Side-chain preferences of a nanobody against a YlxR domain-containing protein

The surface covered by the nanobody brings together short strands, loops bearing charged residues and a helix near the C-terminal end of the target chain. It belongs to a YlxR domain-containing protein from Actinomycetota, and the sequence used may be a single domain of that protein. All structures and binding outcomes described here are computed predictions, not measurements.

Target sequence: MNRAASSATSQAKSRRTCAGCGRKAPQGELIRFVAHEGALSPARKLPGRGVYTCRRLACFERAAARSAFSRVLRQTVRVDPALRRLYTDANG

Starting nanobody: QLQLVESGGGLVQAGGSMRLSCAASGSIIDYLMGWHRQAPGKQRELVAAIFAGIIIYDDSVKGRFTISRDNTKNTVYLQMNSLKVEDTAVYYCAREDYAVPDSDYWGQGTQVTVSS

This is the structural model for those sequences.
């Protein structure tokens, strides 16, 4: 086979772990948050260390209940309950 | 199909002010709404975003720009004060749907030109 291994997409090389359930998936399948001014912020394009969840509300709630956002981000972040509304599929 | 229509762009002197509007043809209440900009030869970059009471600014515009929205009019605004030549760009409105991959909607953009 003459095709290079580089045929794998950048998504396949950018796998992340869901902070709620531990599933590993390409970044495009997950919701990214960063720390911004002491708060958990849903800005995909801000630089810095990210924390990720599945698009399922239950994963967000599990991560929040276990303080996983602050742990993964290596700083304390305030988690605004309104962030639940980003998850239009409420599997909780 | 959701439509986003930007307005309010144009030419302004450095130090001046300008207000951009982005009218959506559908609901914006449960989505991250944002303004992005692209200067010639550069990558599109986030300027400001709003979701519920959460507001995010790029450091380069903090203190000068204010994002706001009117959910009853499905409209997002960007008030730009103390404009600099470096703010010259095409400004795009976006509605980001975090629940569905690759489902973001973008406006066609409005040119903002800041002259010295």
């Amino acid at each position: 086979m003459n095709r290079a291994a580089s045929s794998a997409t950048s998504q396949a090389k950018s796998r992340r772990t869901c902070a709620g359930c531990g599933r590993k998936a390409p970044q495009g399948e997950l919701i990214r948050f960063v720390a911004h001014e002491g708060a958990l912020s849903p800005a995909r394009k801000l630089p810095g260390r990210g924390v990720y969840t599945c698009r399922r509300l239950a994963c967000f709630e599990r991560a929040a209940a276990r303080s996983a956002f602050s742990r993964v981000l290596r700083q304390t972040v305030r988690v605004d309950p309104a962030l639940r509304r980003l998850y239009t599929d409420a599997n909780g | 199909q959701l439509q986003l229509v930007e307005s309010g762009g144009g030419l302004v002197q450095a130090g001046g002010s300008m207000r951009l509007s982005c009218a959506a043809s559908g609901s914006i209440i449960d989505y991250l709404m944002g303004w992005h900009r692209q200067a010639p030869g550069k990558q599109r970059e986030l300027v400001a975003a709003i979701f519920a009471g959460i507001i995010i600014y790029d450091d380069s515009v903090k203190g000068r720009f204010t994002i706001s929205r009117d959910n009853t009019k499905n409209t997002v605004y960007l008030q730009m004060n103390s404009l600099k030549v470096e703010d010259t760009a095409v400004y795009y409105c976006a509605r980001e749907d975090y629940a569905v991959p690759d489902s973001d909607y973008w406006g066609q953009g409005t040119q903002v030109t800041v002259s010295s």

Numbering is sequential along each chain and follows no antibody scheme. In the starting model, the binder's CDR1 meets target R85 through I29 and D30. In CDR2, F51 and I54 lie against the helical region, and I56 touches target H36, S41 and L46. CDR3 places Y98 among target I31, P42, R44 and L86, while E96 and D104 form salt bridges with target R44. Each variant is made from, and compared with, the best design so far, called the parent.

I54->W + E96->Y is predicted to be very harmful. In the parent, binder I54 rests against target D80 and L83, and binder E96 pairs with target R44. The variant cannot be placed reliably on the target. Added bulk and the loss of a charge are both plausible causes, which this variant does not separate.

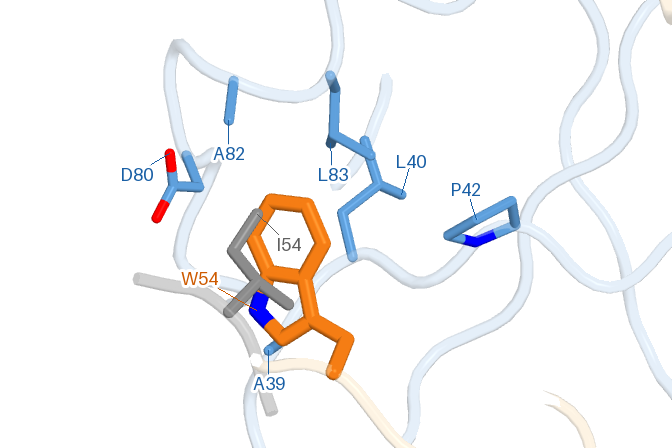
Binder I54->W near target L40, P42, D80 and L83, with the old side chain in gray, the new one in orange and target residues in blue. The close-ups each come from a single predicted structure, whose polar contacts are dashed; some don't hold up in repeat predictions, and the text doesn't count them.

I54->W alone also lowers predicted affinity sharply. Again no dependable binding geometry emerges, so the tryptophan is sufficient to disrupt the model even with binder E96 intact. Its broad, rigid ring probably fits poorly where isoleucine meets target D80 and L83.

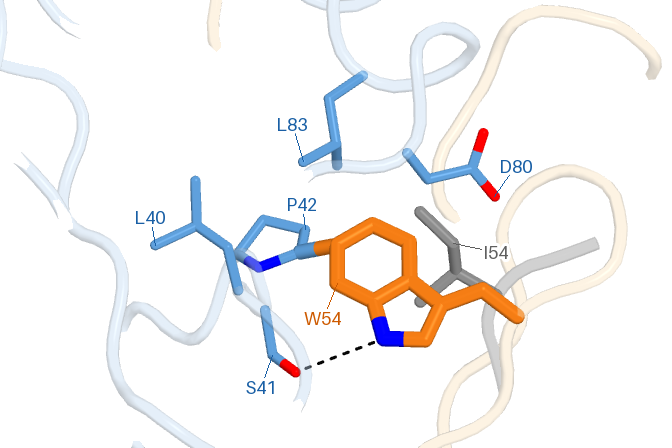
Binder I54->W with target L40, S41, P42, D80 and L83.

With Y98->P, predicted affinity increases, and this variant becomes the parent. Proline keeps the tyrosine's contacts with target P42 and L86 but gives up others, including hydrogen bonds to the backbone of P42 and R44. Elsewhere, binder F51 reaches target P42 as binder L32 leaves it, binder A99 meets target I31, and binder D104 gains a salt bridge with target K45. The tyrosine's hydrogen bonds thus appear dispensable, perhaps because they barely repay the cost of removing its hydroxyl from water.

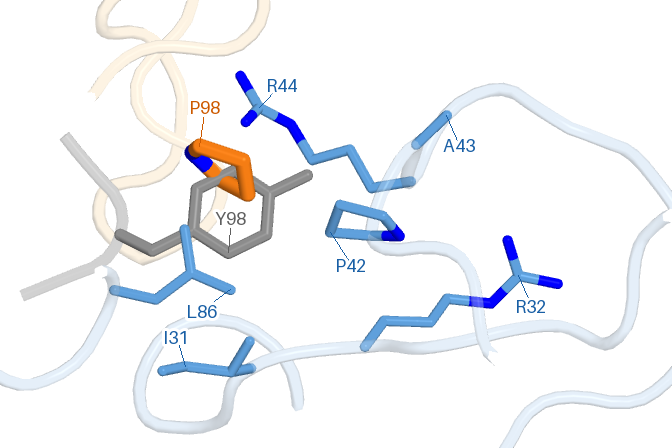
Binder Y98->P among target I31, P42, R44 and L86.

I56->H + D102->K is expected to hurt, and the parent stays. Histidine retains the isoleucine's contacts with target H36 and L46 and adds a hydrogen bond to H36. Binder residue 102 only grazes target R44 in either form. The cost could come from a polar ring against a leucine or from a positive charge near an arginine.

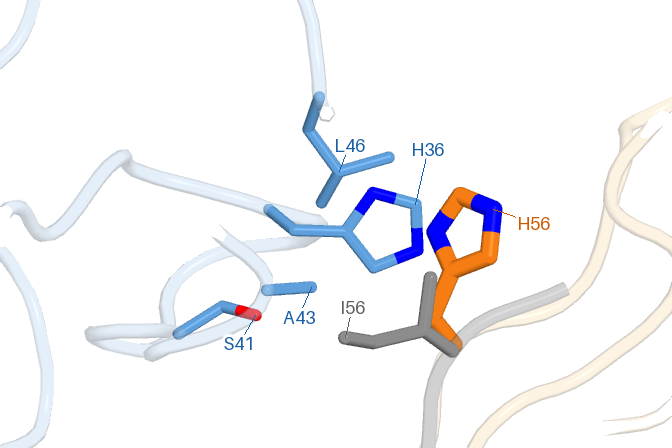
Binder I56->H beside target H36, S41, A43 and L46.

I29->V + D102->N is predicted to be harmless but brings no gain, so it is not carried forward. Binder residue 29 still bonds to target R85 through its backbone, which valine can do as well as isoleucine. Binder residue 102 trades a marginal contact with target R44 for one with T9, suggesting that its negative charge is not essential.

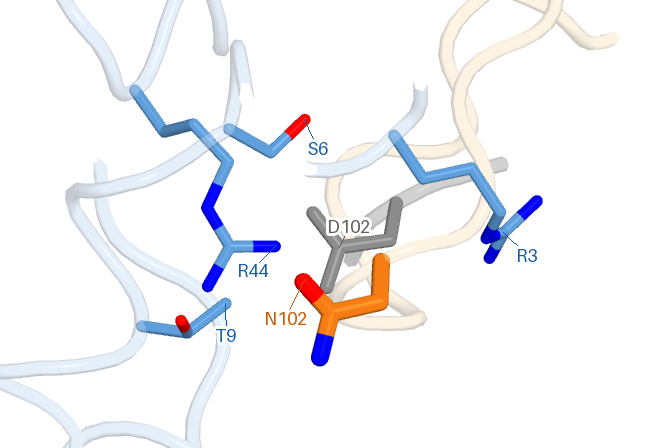
Binder D102->N with target R3, S6, T9 and R44.

D97->N + P98->F is predicted to be helpful, and both changes pass into the parent. Binder residue 97 keeps its backbone hydrogen bond to target R44. Phenylalanine extends the proline's contacts with target P42 and L86 to I31 and R44, and its backbone bonds to R55. The pose shifts, with binder F51 moving from target P42 to A82, binder L46 meeting target L46, and binder A99 releasing target I31 and R55. A fuller nonpolar fit at position 98 is a likely explanation, although D97->N may contribute.

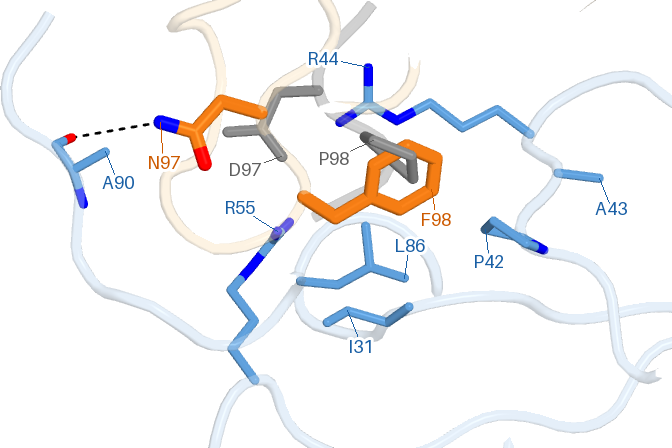
Binder D97->N + P98->F with target I31, P42, R44, R55 and L86.

Predicted affinity decreases with P101->D + S103->Q. Binder P101 lies against target R55, whereas the aspartate finds no lasting partner, and residue 103 has none before or after. As the pose shifts, binder E96 loses its salt bridge with target R44 and binder A99 leaves target Y87. New contacts with target K45, including a salt bridge from binder D104, apparently fail to compensate.

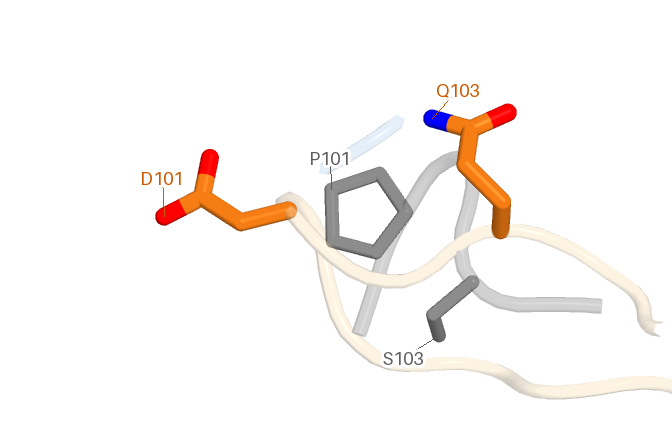
Binder P101->D + S103->Q, with the old binder laid onto the new pose and no target residue near enough to draw.

F98->Y + A99->P is predicted to be harmful. The tyrosine forms hydrogen bonds to the backbone of target A43 and R44, but lacks the phenylalanine's contact with L86 and its backbone bond to R55. Binder residue 99 moves from target Y87 to R55. Both positions therefore let go of the helix, which may matter more than the polar contacts gained.

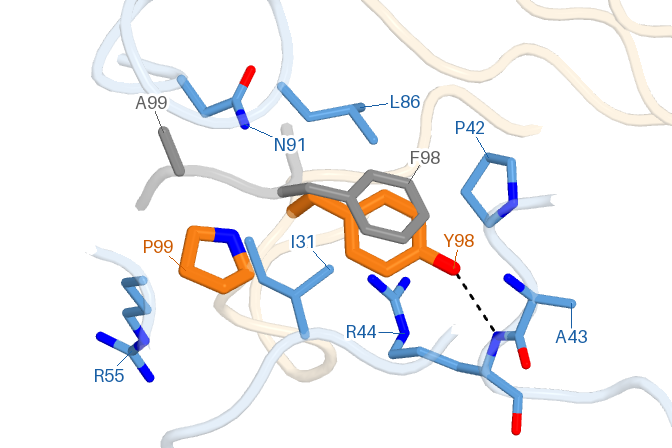
Binder F98->Y + A99->P among target I31, P42, A43, R44, R55 and L86.

D30->N + Y105->M is expected to help, and the variant replaces the parent. Binder D30 gives up its packing and salt bridge with target R85, leaving an asparagine that only brushes R85, L86 and T88. Binder residue 105 has no stable target contact in either form, and binder I54 loses its contact with target P42. The contacts do not explain the gain, and neither change can be credited alone.

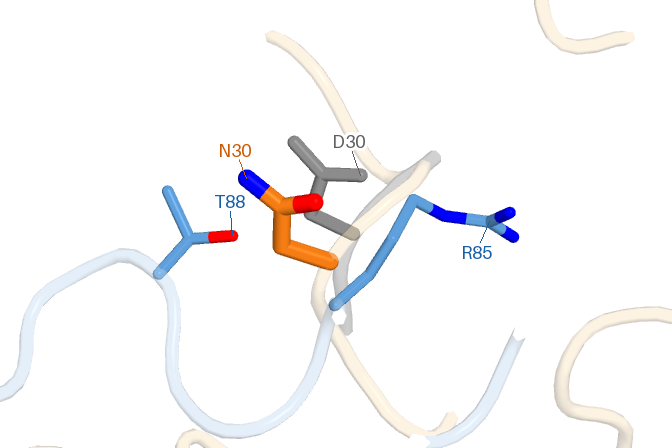
Binder D30->N beside target R85 and T88.

N30->D + F98->Y causes a large fall in predicted affinity. Both positions return to their starting residues, and the salt bridge with target R85 reappears. The tyrosine keeps most of the phenylalanine's contacts and bonds to the backbone of target P42, but no longer touches A43, while binder N97 loses its backbone bond to target R44. The hydroxyl may force a less favorable seating of CDR3, although the aspartate could share the blame.

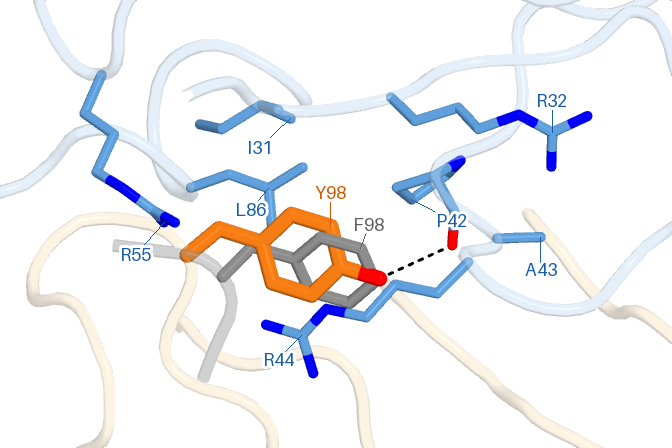
Binder F98->Y with target I31, P42, A43, R44, R55 and L86.

I29->S + F98->L is expected to hurt considerably. Serine preserves the backbone bond to target R85 but not the isoleucine's packing against it. Leucine still reaches target I31 and L86, yet loses P42, A43 and R44, and the bond from binder N97 to target R44 disappears. Both smaller side chains cover less of the target, which probably outweighs a new hydrogen bond from binder N30 to target R85.

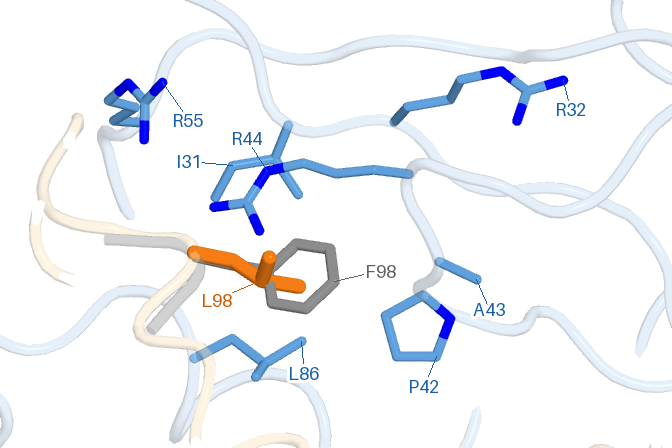
Binder F98->L among target I31, P42, A43, R44 and L86.

F51->W is predicted to be strongly harmful. The parent's phenylalanine lies along the target helix, touching A82, L83, R85 and L86. With tryptophan the placement of the binder is too uncertain for contacts to be described. Since both residues are aromatic, the larger size or different shape of the ring is the likely problem.

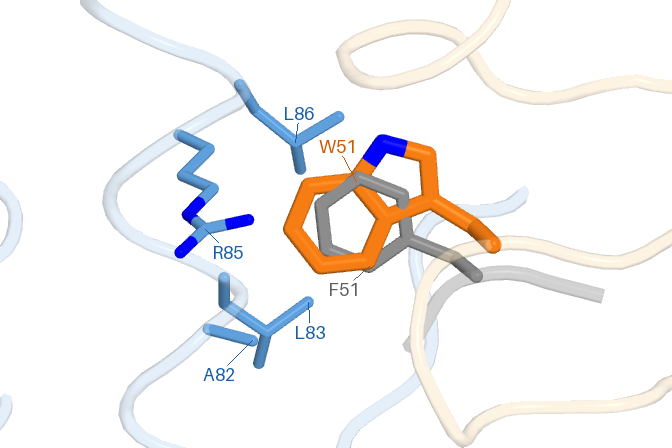
Binder F51->W against target A82, L83, R85 and L86.

With I54->Y, predicted affinity drops steeply. Isoleucine touches target S41 and L83, whereas tyrosine lies against S41 and P42, hydrogen-bonds to S41 and leaves L83. In CDR3, binder N97 loses its bond to target R44 and binder F98 its contact with target A43. Together with the tryptophan result, this suggests that a large ring cannot reproduce the isoleucine's fit between strand and helix.

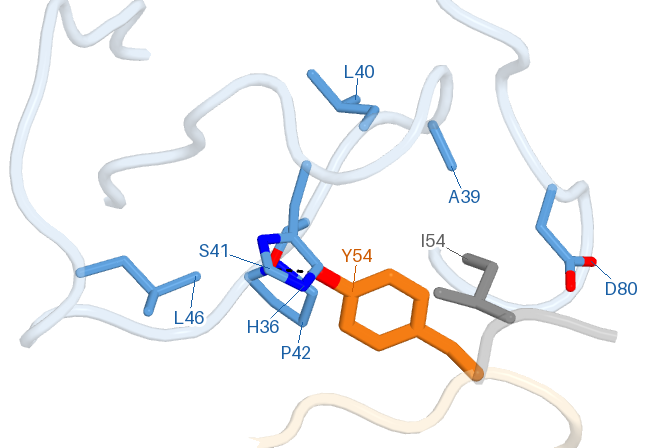
Binder I54->Y near target H36, L40, S41, P42 and D80.

I54->Q is also expected to hurt greatly. Glutamine makes hydrogen bonds to target S41 and the backbone of L40, but the isoleucine's packing against S41 and L83 is gone. Ring bulk therefore cannot be the whole explanation at this position. The replacements are together consistent with a need for a compact, nonpolar side chain that reaches target L83.

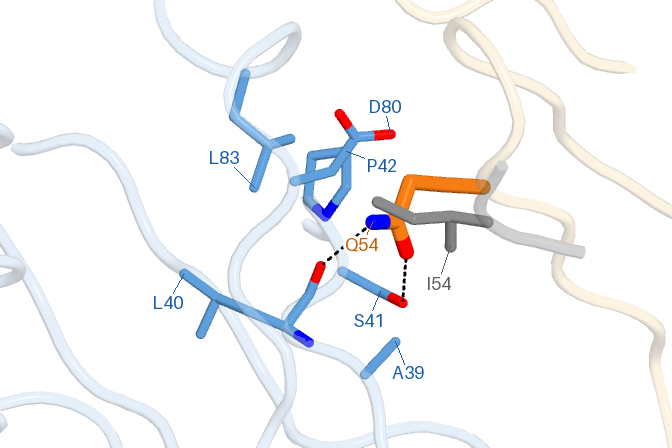
Binder I54->Q with target L40, S41, P42, D80 and L83.

F51->L + Y57->F lowers predicted affinity. Leucine holds on to target L83, R85 and L86 but misses A82, and binder I54 and F98 lose target S41 and A43, respectively. Binder residue 57 hardly meets target H36 with or without its hydroxyl. Reduced coverage of the helix is the more evident cause, though an effect of Y57->F cannot be excluded.

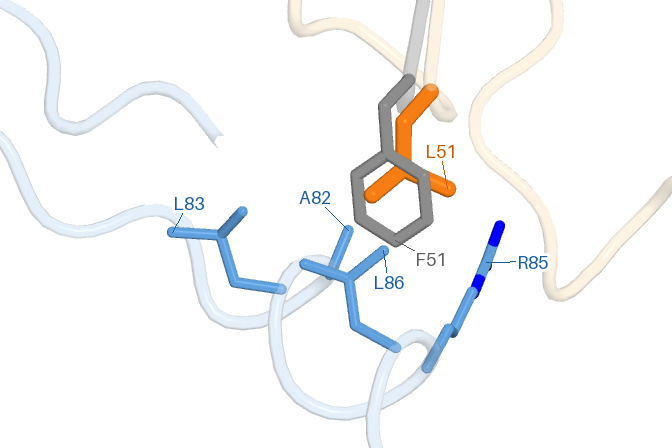
Binder F51->L beside target A82, L83, R85 and L86.

P101->Y + D104->Q is predicted to be very harmful. Binder residue 101 leaves target R55 for G28 and E29, and the neutral glutamine replaces the salt bridge to target R44 with a glancing contact. Binder N97 also loses its bond to R44, and binder F98 leaves target A43. A loosened hold on both arginines plausibly accounts for the result.

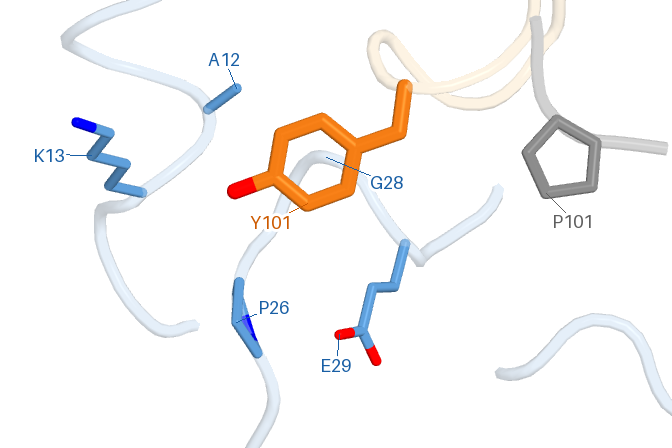
Binder P101->Y near target P26, G28 and E29, with the old binder laid onto the new pose.

For F98->Y + A99->L, predicted affinity decreases greatly. Leucine keeps the alanine's contact with target Y87 and adds T88. Tyrosine bonds to the backbone of target P42 but loses A43 and L86. Each variant that restores Y98 fares worse whatever change accompanies it, which points to the hydroxyl as a liability, although F98->Y is never tested alone.

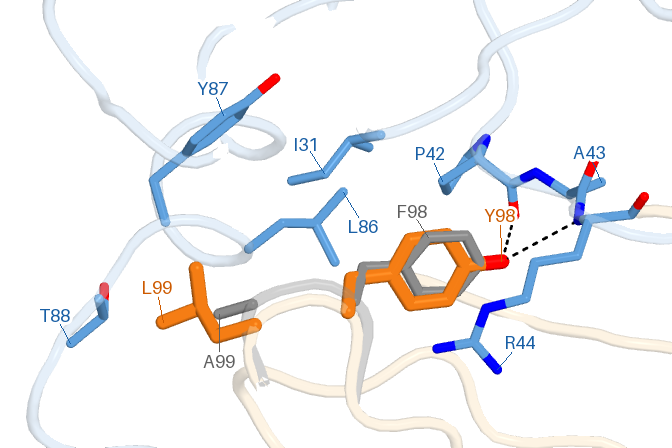
Binder F98->Y + A99->L with target P42, A43, R44, L86, Y87 and T88.

Y31->L + D104->P is expected to hurt severely. Binder residue 31 has no persistent target contact in either form, while proline at 104 abolishes the salt bridge with target R44. Binder F98 also loses target A43 and R44, and binder F51 loses target A82. The missing charge or proline's backbone constraint may unsettle CDR3, and Y31->L could act indirectly through loop shape.

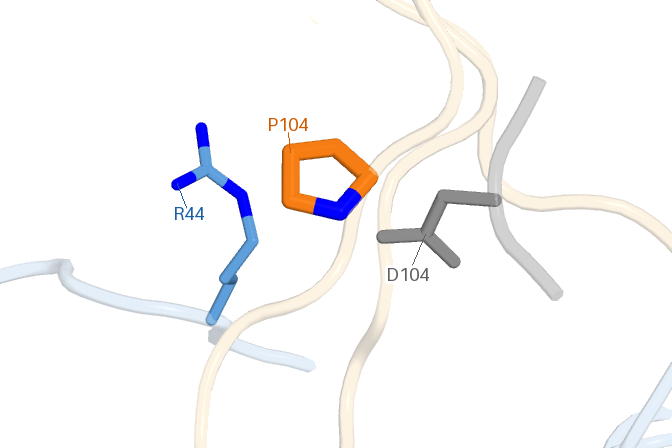
Binder D104->P beside target R44.

The best design overall is the parent established by D30->N + Y105->M. Relative to the starting nanobody it carries D30->N + D97->N + Y98->F + Y105->M. Its predicted binding is far better than that of the start, and its interface is modelled with confidence.

Final nanobody: QLQLVESGGGLVQAGGSMRLSCAASGSIINYLMGWHRQAPGKQRELVAAIFAGIIIYDDSVKGRFTISRDNTKNTVYLQMNSLKVEDTAVYYCARENFAVPDSDMWGQGTQVTVSS

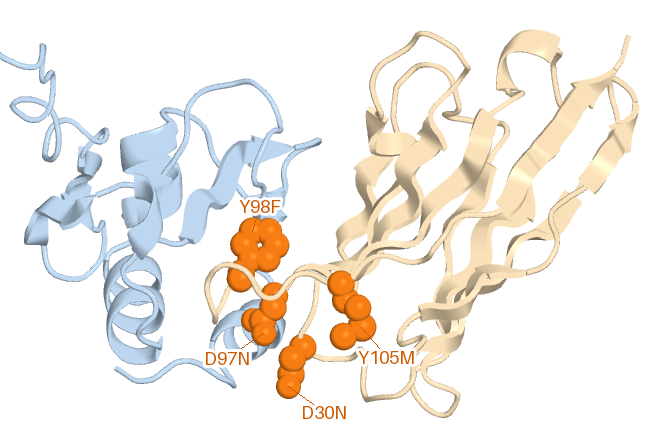
The whole final complex, with the target in pale blue, the binder in pale orange and the side chains that differ from the start as orange spheres.

Against this target, the predictions favor a nonpolar center of closely fitted side chains. Phenylalanine at binder position 98 spans target I31, P42, A43, R44 and L86, and designs with proline, leucine or tyrosine there do less well, though always alongside another difference. Position 51 favors phenylalanine against the target helix, and position 54 favors isoleucine between target S41 and L83. On weaker evidence from paired changes, the binder should also keep I56 against target H36 and L46, I29 against R85, A99 against Y87 and P101 against R55.

Around this center, the predictions favor acidic residues at binder positions 96 and 104, paired with target R44 and supported by the backbone bond from binder residue 97. The salt bridge from binder position 30 to target R85, by contrast, appears unnecessary. The changes to avoid are tryptophan at 51, large aromatic or polar residues at 54, a hydroxyl on the ring at 98, and removal of the acidic partners of target R44. On this surface, a new hydrogen bond is generally not predicted to repay the loss of well-fitted nonpolar packing.